The target is a recombinase, or possibly one domain of it, from an unclassified member of Candidatus Absconditabacteria. The binding site is mostly helical, with a few loop residues, and mixes charged side chains with hydrophobic ones. The binder is a 114-residue nanobody, numbered sequentially along its chain.

Target sequence: MKKKKTAGPTRSKLVQKLDQVFSVYIRLLVADKDGYITCPLCGARVHWTKAHNMHFITRSVYKYRRDEKNCHAGCVKCNVILHGNYIVYTRRMQRKYGEILVDEMINDRQIMKIATSSLQEMIDHYQSMVDELKRTKGL

Starting nanobody: QVQLQESGGGLVQAGGSLRLSCAASGSSSPFYSMGWYRQAPGKQREFVAISTDGTTIYAGSVKGRFTISRDNAKNTVYLQMNSLEPEDTAVYYCNVLHDQRLYWGQGTQVTVSA

Computed backbone of the complex, before any changes:
Amino acid sequence: MKKKKTAGPTRSKLVQKLDQVFSVYIRLLVADKDGYITCPLCGARVHWTKAHNMHFITRSVYKYRRDEKNCHAGCVKCNVILHGNYIVYTRRMQRKYGEILVDEMINDRQIMKIATSSLQEMIDHYQSMVDELKRTKGL
Amino acid sequence: QVQLQESGGGLVQAGGSLRLSCAASGSSSPFYSMGWYRQAPGKQREFVAISTDGTTIYAGSVKGRFTISRDNAKNTVYLQMNSLEPEDTAVYYCNVLHDQRLYWGQGTQVTVSA
């Protein structure tokens, strides 16, 4: 895993793993003790295993891809059928963080490079959080 | 650059208490996530507690004895450690997550004697 010239497949697998563990973290963070989240956009109750990690700023923008302010556990209707439900999502984001921050996120053109070693460190960090959330919530 | 400074470690007898502090700088806004890890001699660094936006998570071994809190105006996180046991002996590291990168303090030693 420490080979420098294998950044393609090896780095891609680390990104996939980080996205997976981060998604579990986001969903478990807001799950109640019965394992249900409440979609912040429409109010639907969904079991965390069927909830989606919704992104306000699209996943292709690496700066925000795993930013906890940009990611929320929600339902398949809002995330997929309504294509993110962005009219409601924008209003919720503005209510929570203010219009200035939301405008900055929308207009941000910064490119973020993340070192491969940081990917593994973040995987381990979020895995620790997931393990404790599962234990504490009995999930 | 994010900088972290821990304080409050020391030597304490079993059953005693300590309060750790960690002041963070290098961001104009409060950090979303601030927490504590620890590393005992010969062991891997392990999770202790984290404070996020309105939520706290504790390792099972410290739940009920340790309390994490924070003062966002000072960008400072605290760890109140009560009912300390010899197995709590470790270097305690403050951490923050900022711009998808973990930052660590230099650590503060906590030693719990029998």

All structures and outcomes here are computed predictions, unverified by experiment. Each mutant is built on the current lead and compared with it, beginning with the starting nanobody.

With D99N and R101K installed in CDR3, the nanobody is predicted to be a better binder. Asn99 rests against the target's Met112 as the aspartate did, and Lys101, like the arginine, only grazes the target's Ser118 and Met122. A negative charge is gone, but the contacts offer no clear explanation. This mutant becomes the current lead.

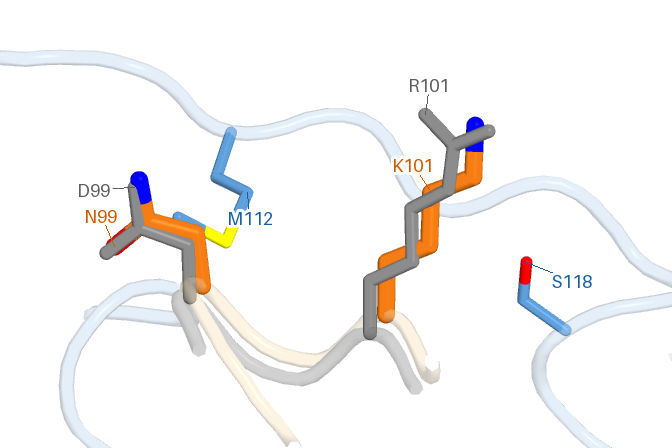
D99N and R101K near the target's Met112 and Ser118, with old side chains in gray, new ones in orange and target residues in blue. The close-ups each come from a single predicted structure, whose polar contacts are dashed; a bond that most other predictions lack is treated as absent in the text.

Next come Y32H in CDR1 and N99I in CDR3. Modelled binding is about the same. Tyr32 lies against the target's Glu68 and Lys69, whereas histidine hydrogen-bonds to Glu68 and lets go of Lys69. Ile99 keeps the target's Met112 and also reaches its Lys63. Gains and losses may balance, and the lead stays as it is.

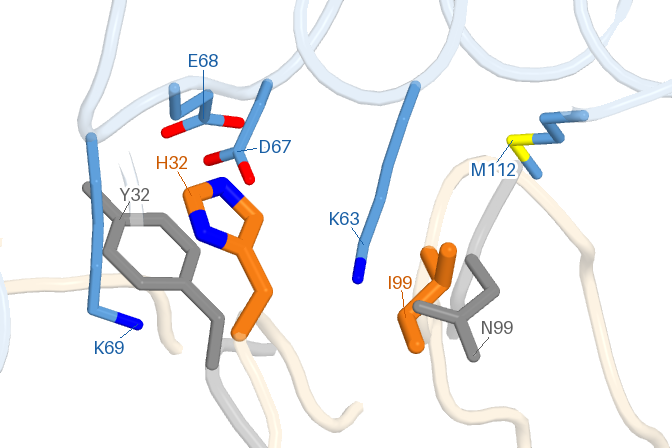
Y32H and N99I with the target's Lys63, Glu68, Lys69 and Met112.

With Y32H, T52S, A59V and L102P, the predicted hold on the target loosens greatly. The model cannot place this mutant reliably, so its contacts are unknown. In the lead, CDR2's Thr52 and Ala59 only skim the target, while CDR3's Leu102 sits against target residues Glu121 and His125. Proline could remove that packing and distort the backbone, making it a plausible suspect among the four.

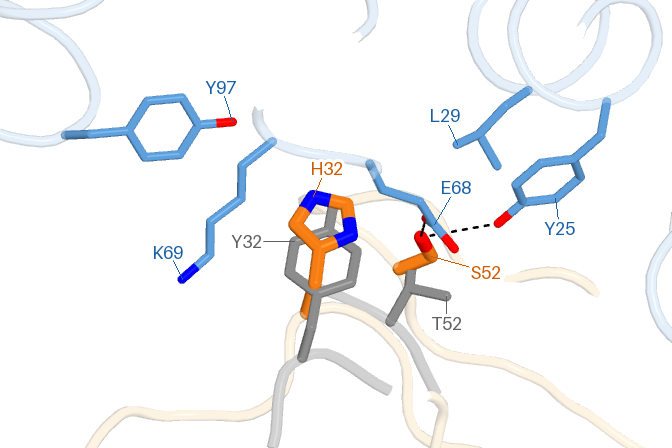
Y32H and T52S with the target's Tyr25, Leu29, Glu68 and Lys69.

The combination of Y32D, T55I, H98F and Q100N sharply reduces predicted affinity. Asp32 forms a salt bridge with the target's Lys69 but lands near its Asp67, where like charges probably repel. In CDR3, Gln100 hydrogen-bonds to the target's Arg66 and the backbone of Tyr62 and Lys63, and the shorter asparagine loses those bonds here. Ile55 keeps threonine's contact with the target's Leu29, and position 98 has no steady partner either way. The blame cannot be assigned to one substitution.

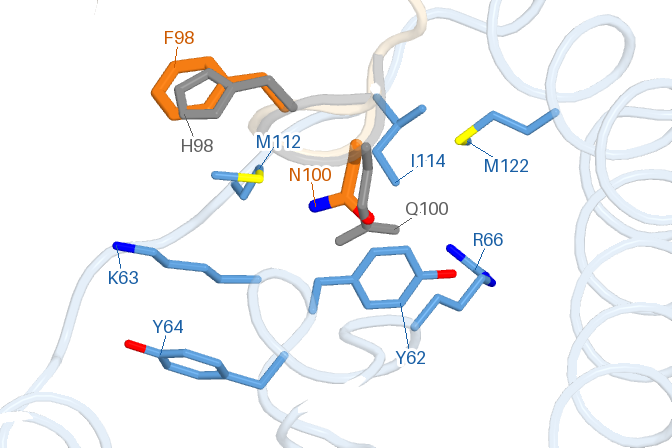
Q100N and H98F with the target's Tyr62, Lys63, Arg66, Met112 and Ile114.

According to the model, T55I with N99K decreases binding. Both positions keep their target partners, Leu29 and Met112 respectively. Elsewhere, the binder's Thr52 gains a hydrogen bond to the target's Glu68, but its Ile57 comes off the target's Met129. That loss also appeared in the previous T55I mutant, so extra bulk at 55 may shift CDR2.

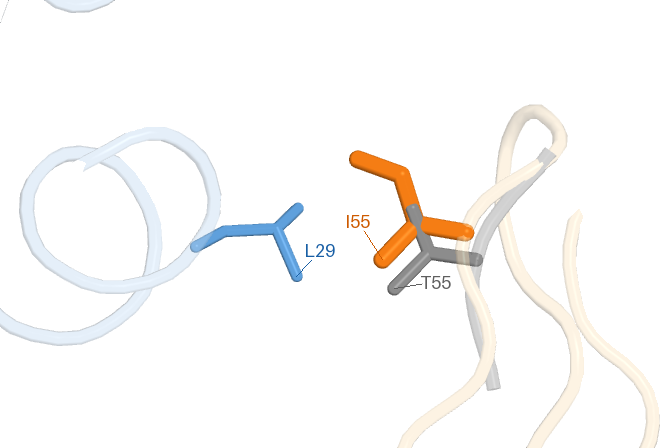
T55I beside the target's Leu29.

Our model suggests that Y32R with T55D severely hinders recognition of the target. No dependable bound structure emerges. Judging from the lead, arginine would put a positive charge by the target's Lys69, and aspartate a negative one against its hydrophobic Leu29. Either could be costly.

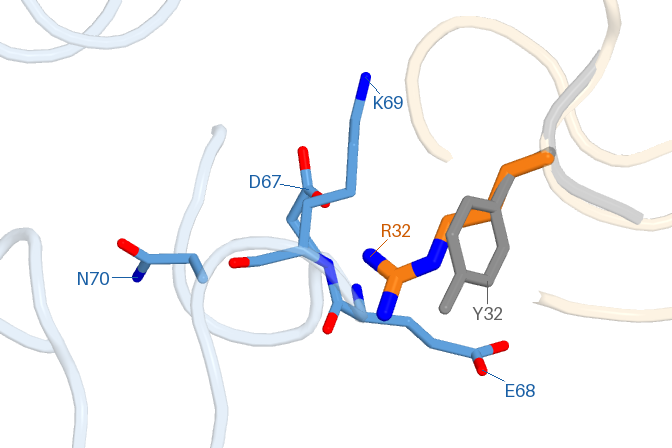
Y32R laid onto the earlier design's pose, near the target's Asp67, Glu68, Lys69 and Asn70.

With S33K, T55A, Q100N and L102F installed, the nanobody is expected to bind better. CDR1's Ser33 had no stable contact, but lysine reaches far enough to form a salt bridge with the target's Glu68 and hydrogen bonds with its Tyr25 and His125. The broad ring of Phe102 adds the target's Met122 to leucine's partners, Glu121 and His125.

Ala55 still touches the target's Leu29. Asn100 makes fewer hydrogen bonds than glutamine, yet keeps the one to the target's Lys63 backbone and stays against Met112, Ile114 and Met122. The new contacts at 33 and 102 may explain the gain, though neither is tested alone. All four substitutions pass into the current lead.

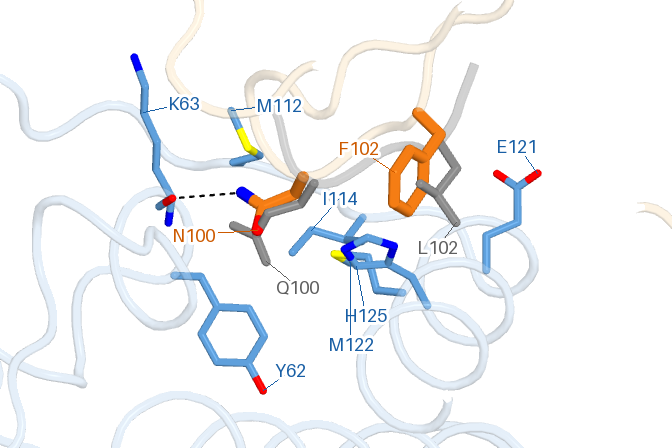
Q100N and L102F with the target's Lys63, Met112, Ile114, Glu121, Met122 and His125.

Here S28T, K33S, T52I and N99D are examined together. Predicted binding is essentially unaffected. Ser33 gives up all of lysine's contacts, and Ile52 trades threonine's hydrogen bond to the target's Glu68 for packing on its Tyr25. Asp99 stays on the target's Met112, and position 28 remains uninvolved. The new hydrophobic contact might compensate, but the contacts do not fully explain the tie. The lead is retained.

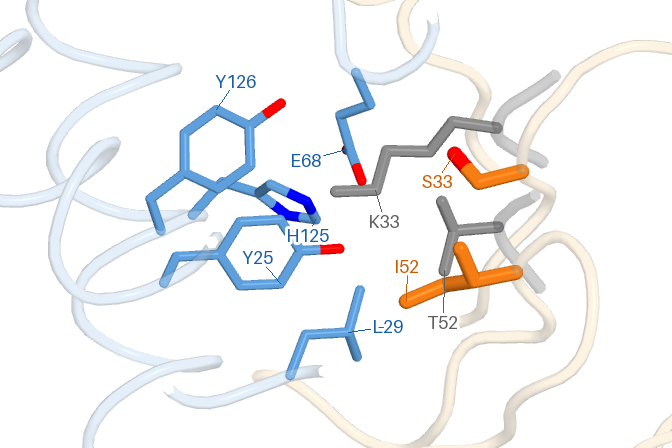
K33S and T52I with the target's Tyr25, Glu68, His125 and Tyr126.

With D53L and Y58V in CDR2, the modelled grip loosens. Asp53 forms a salt bridge with the target's Lys96 and a hydrogen bond with its Tyr97. Leucine can make neither and finds no lasting partner, and the neighboring Thr52 and Ala55 lose target contacts too. Position 58 only brushes the target's Glu132 before and after, so the lost polar group at 53 is the likelier cause.

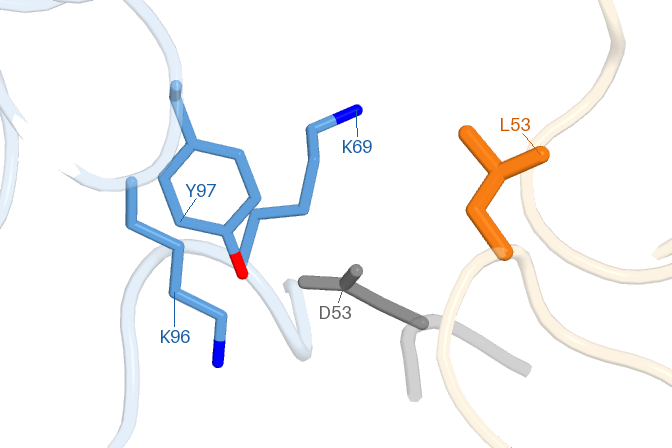
D53L with the target's Lys69, Lys96 and Tyr97.

Pairing S29D with Y32N in CDR1 greatly lowers computed affinity. The binder's Asp29 just reaches the target's Lys63, where serine had no steady contact. Asn32 hardly meets the target's Lys69, leaving nothing like tyrosine's packing on that residue and Glu68. The binder's Lys33 and Asn100 also lose hydrogen bonds, to the target's His125 and Lys63 backbone respectively. The ring at 32 may help seat the wider interface.

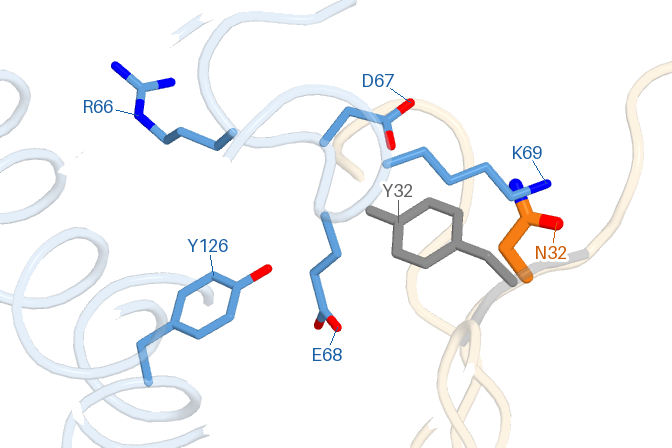
Y32N with the target's Arg66, Asp67, Glu68 and Lys69.

According to the model, Y32F with I57A decreases binding by a wide margin. Phe32 preserves tyrosine's packing, though it lacks the hydroxyl. In CDR2, Ile57 spans the target's Met129, Glu132 and Leu133, while alanine reaches only Met129. The binder's Thr52 and Asp53 also lose hydrogen bonds. Uncovering this largely hydrophobic patch seems the simplest explanation, although Y32F may contribute.

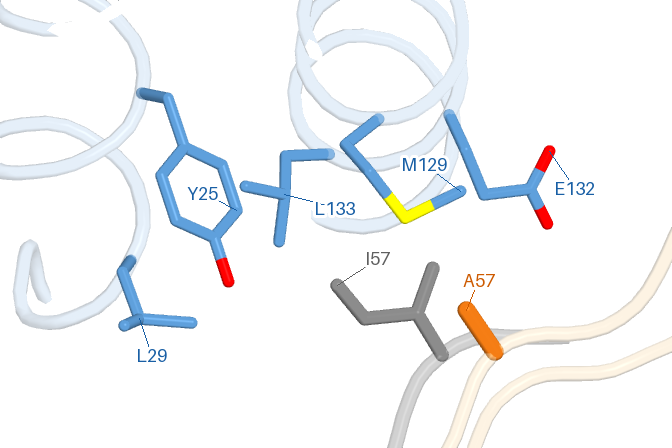
I57A with the target's Met129, Glu132 and Leu133.

Our model suggests that P30Y with N99H hinders recognition. Neither proline nor tyrosine at 30 engages the target consistently, and His99 adds the target's Lys63 to the existing Met112 contact. These contacts do not account for the decline, though replacing a rigid proline could alter the shape of CDR1.

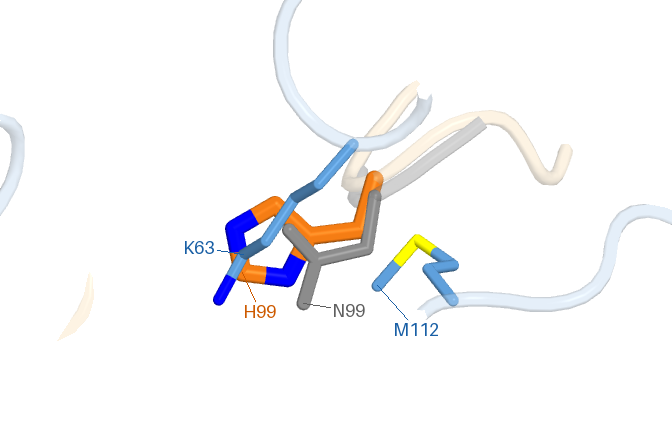
N99H with the target's Lys63 and Met112.

With I50V and D53N installed in CDR2, the nanobody is predicted to be a stronger binder. Val50 stays on the target's Met129 but withdraws from its His125. Asn53 gives up the salt bridge to the target's Lys96, keeps the hydrogen bond to Tyr97, and adds one to the Glu68 backbone, which suits an amide that can donate as well as accept.

The binder's Tyr32 now bonds to that backbone too, and its Lys33 gains packing on the target's Tyr126, while a few other packing contacts lapse. The richer network around Glu68 may be what helps. Both substitutions join the current lead.

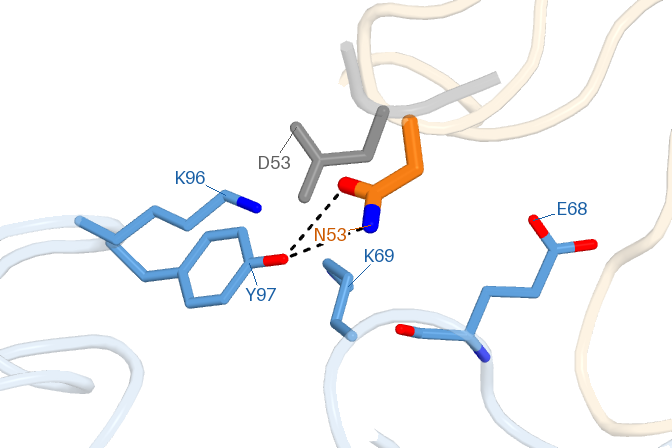
D53N with the target's Glu68, Lys69, Lys96 and Tyr97.

Here T52K and N99I are examined. Predicted binding is greatly diminished. Lys52 replaces threonine's hydrogen bond to the target's Glu68 with a salt bridge and touches its Leu29, while Ile99 stays on its Met112. However, the binder's Tyr32 loses its bond to the Glu68 backbone, and Asn53 its bond to the target's Tyr97. Since N99I appeared earlier in a neutral mutant, suspicion falls on a second long, positive side chain crowding in near Lys33.

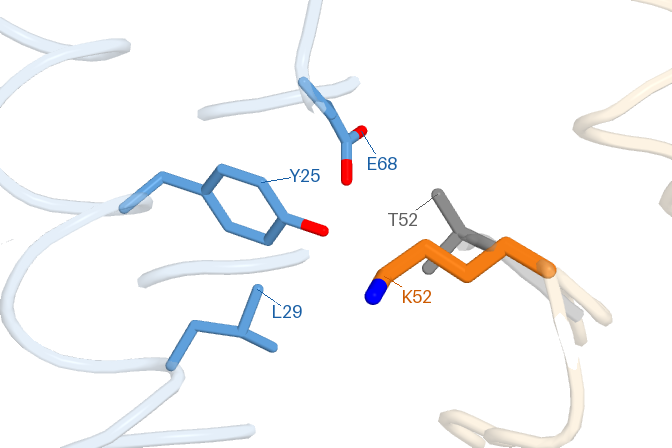
T52K with the target's Tyr25, Leu29 and Glu68.

With K33S and Y58R, the computed hold on the target weakens. Ser33 only grazes the target's His125, giving up lysine's hydrogen bond there, its salt bridge to Glu68 and its packing on Tyr126. Arg58, like tyrosine, stays at the fringe by the target's Glu132 and Arg135. Losing the lysine probably matters, but the earlier tie involving K33S suggests its value depends on its neighbors.

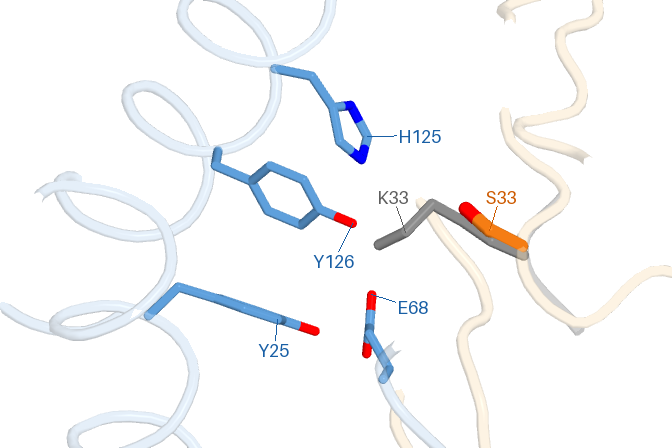
K33S with the target's Tyr25, Glu68, His125 and Tyr126.

The best design overall carries S33K, I50V, D53N, T55A, D99N, Q100N, R101K and L102F. It is predicted to bind far better than the starting nanobody, with a confidently modelled interface.

Final nanobody: QVQLQESGGGLVQAGGSLRLSCAASGSSSPFYKMGWYRQAPGKQREFVAVSTNGATIYAGSVKGRFTISRDNAKNTVYLQMNSLEPEDTAVYYCNVLHNNKFYWGQGTQVTVSA

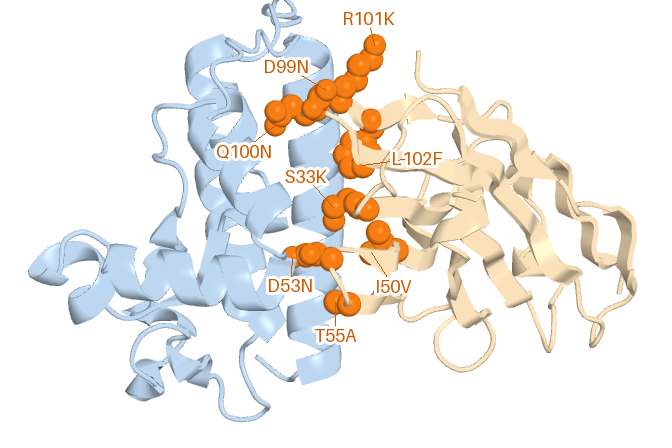
The whole final complex, with the target in pale blue, the binder in pale orange and side chains that differ from the start as orange spheres.

The predictions favor a polar network around the target's Glu68. The binder supplies it with tyrosine at 32, a lysine at 33 that also reaches the target's His125, and compact hydrogen-bonding residues at 52 and 53.

Along the helix containing the target's Met129, the model prefers hydrophobic cover from the binder's Phe47, Val50, Ile57 and Phe102. Framework residues Tyr37, Gly60 and Trp104 hydrogen-bond to the target's His125, Glu132 and Glu121 respectively, though none was varied. In CDR3, an amide at 100 links the target's Lys63 backbone with the patch formed by Met112, Ile114 and Met122.

On the binder, the predictions argue against small or charged residues at 32, lysine at 52, leucine at 53, isoleucine or aspartate at 55, alanine at 57 and proline at 102. Each was tried only alongside other substitutions, so these warnings are inferences. A new salt bridge is no guarantee of better predicted binding, especially when it comes at the expense of neighboring hydrogen bonds.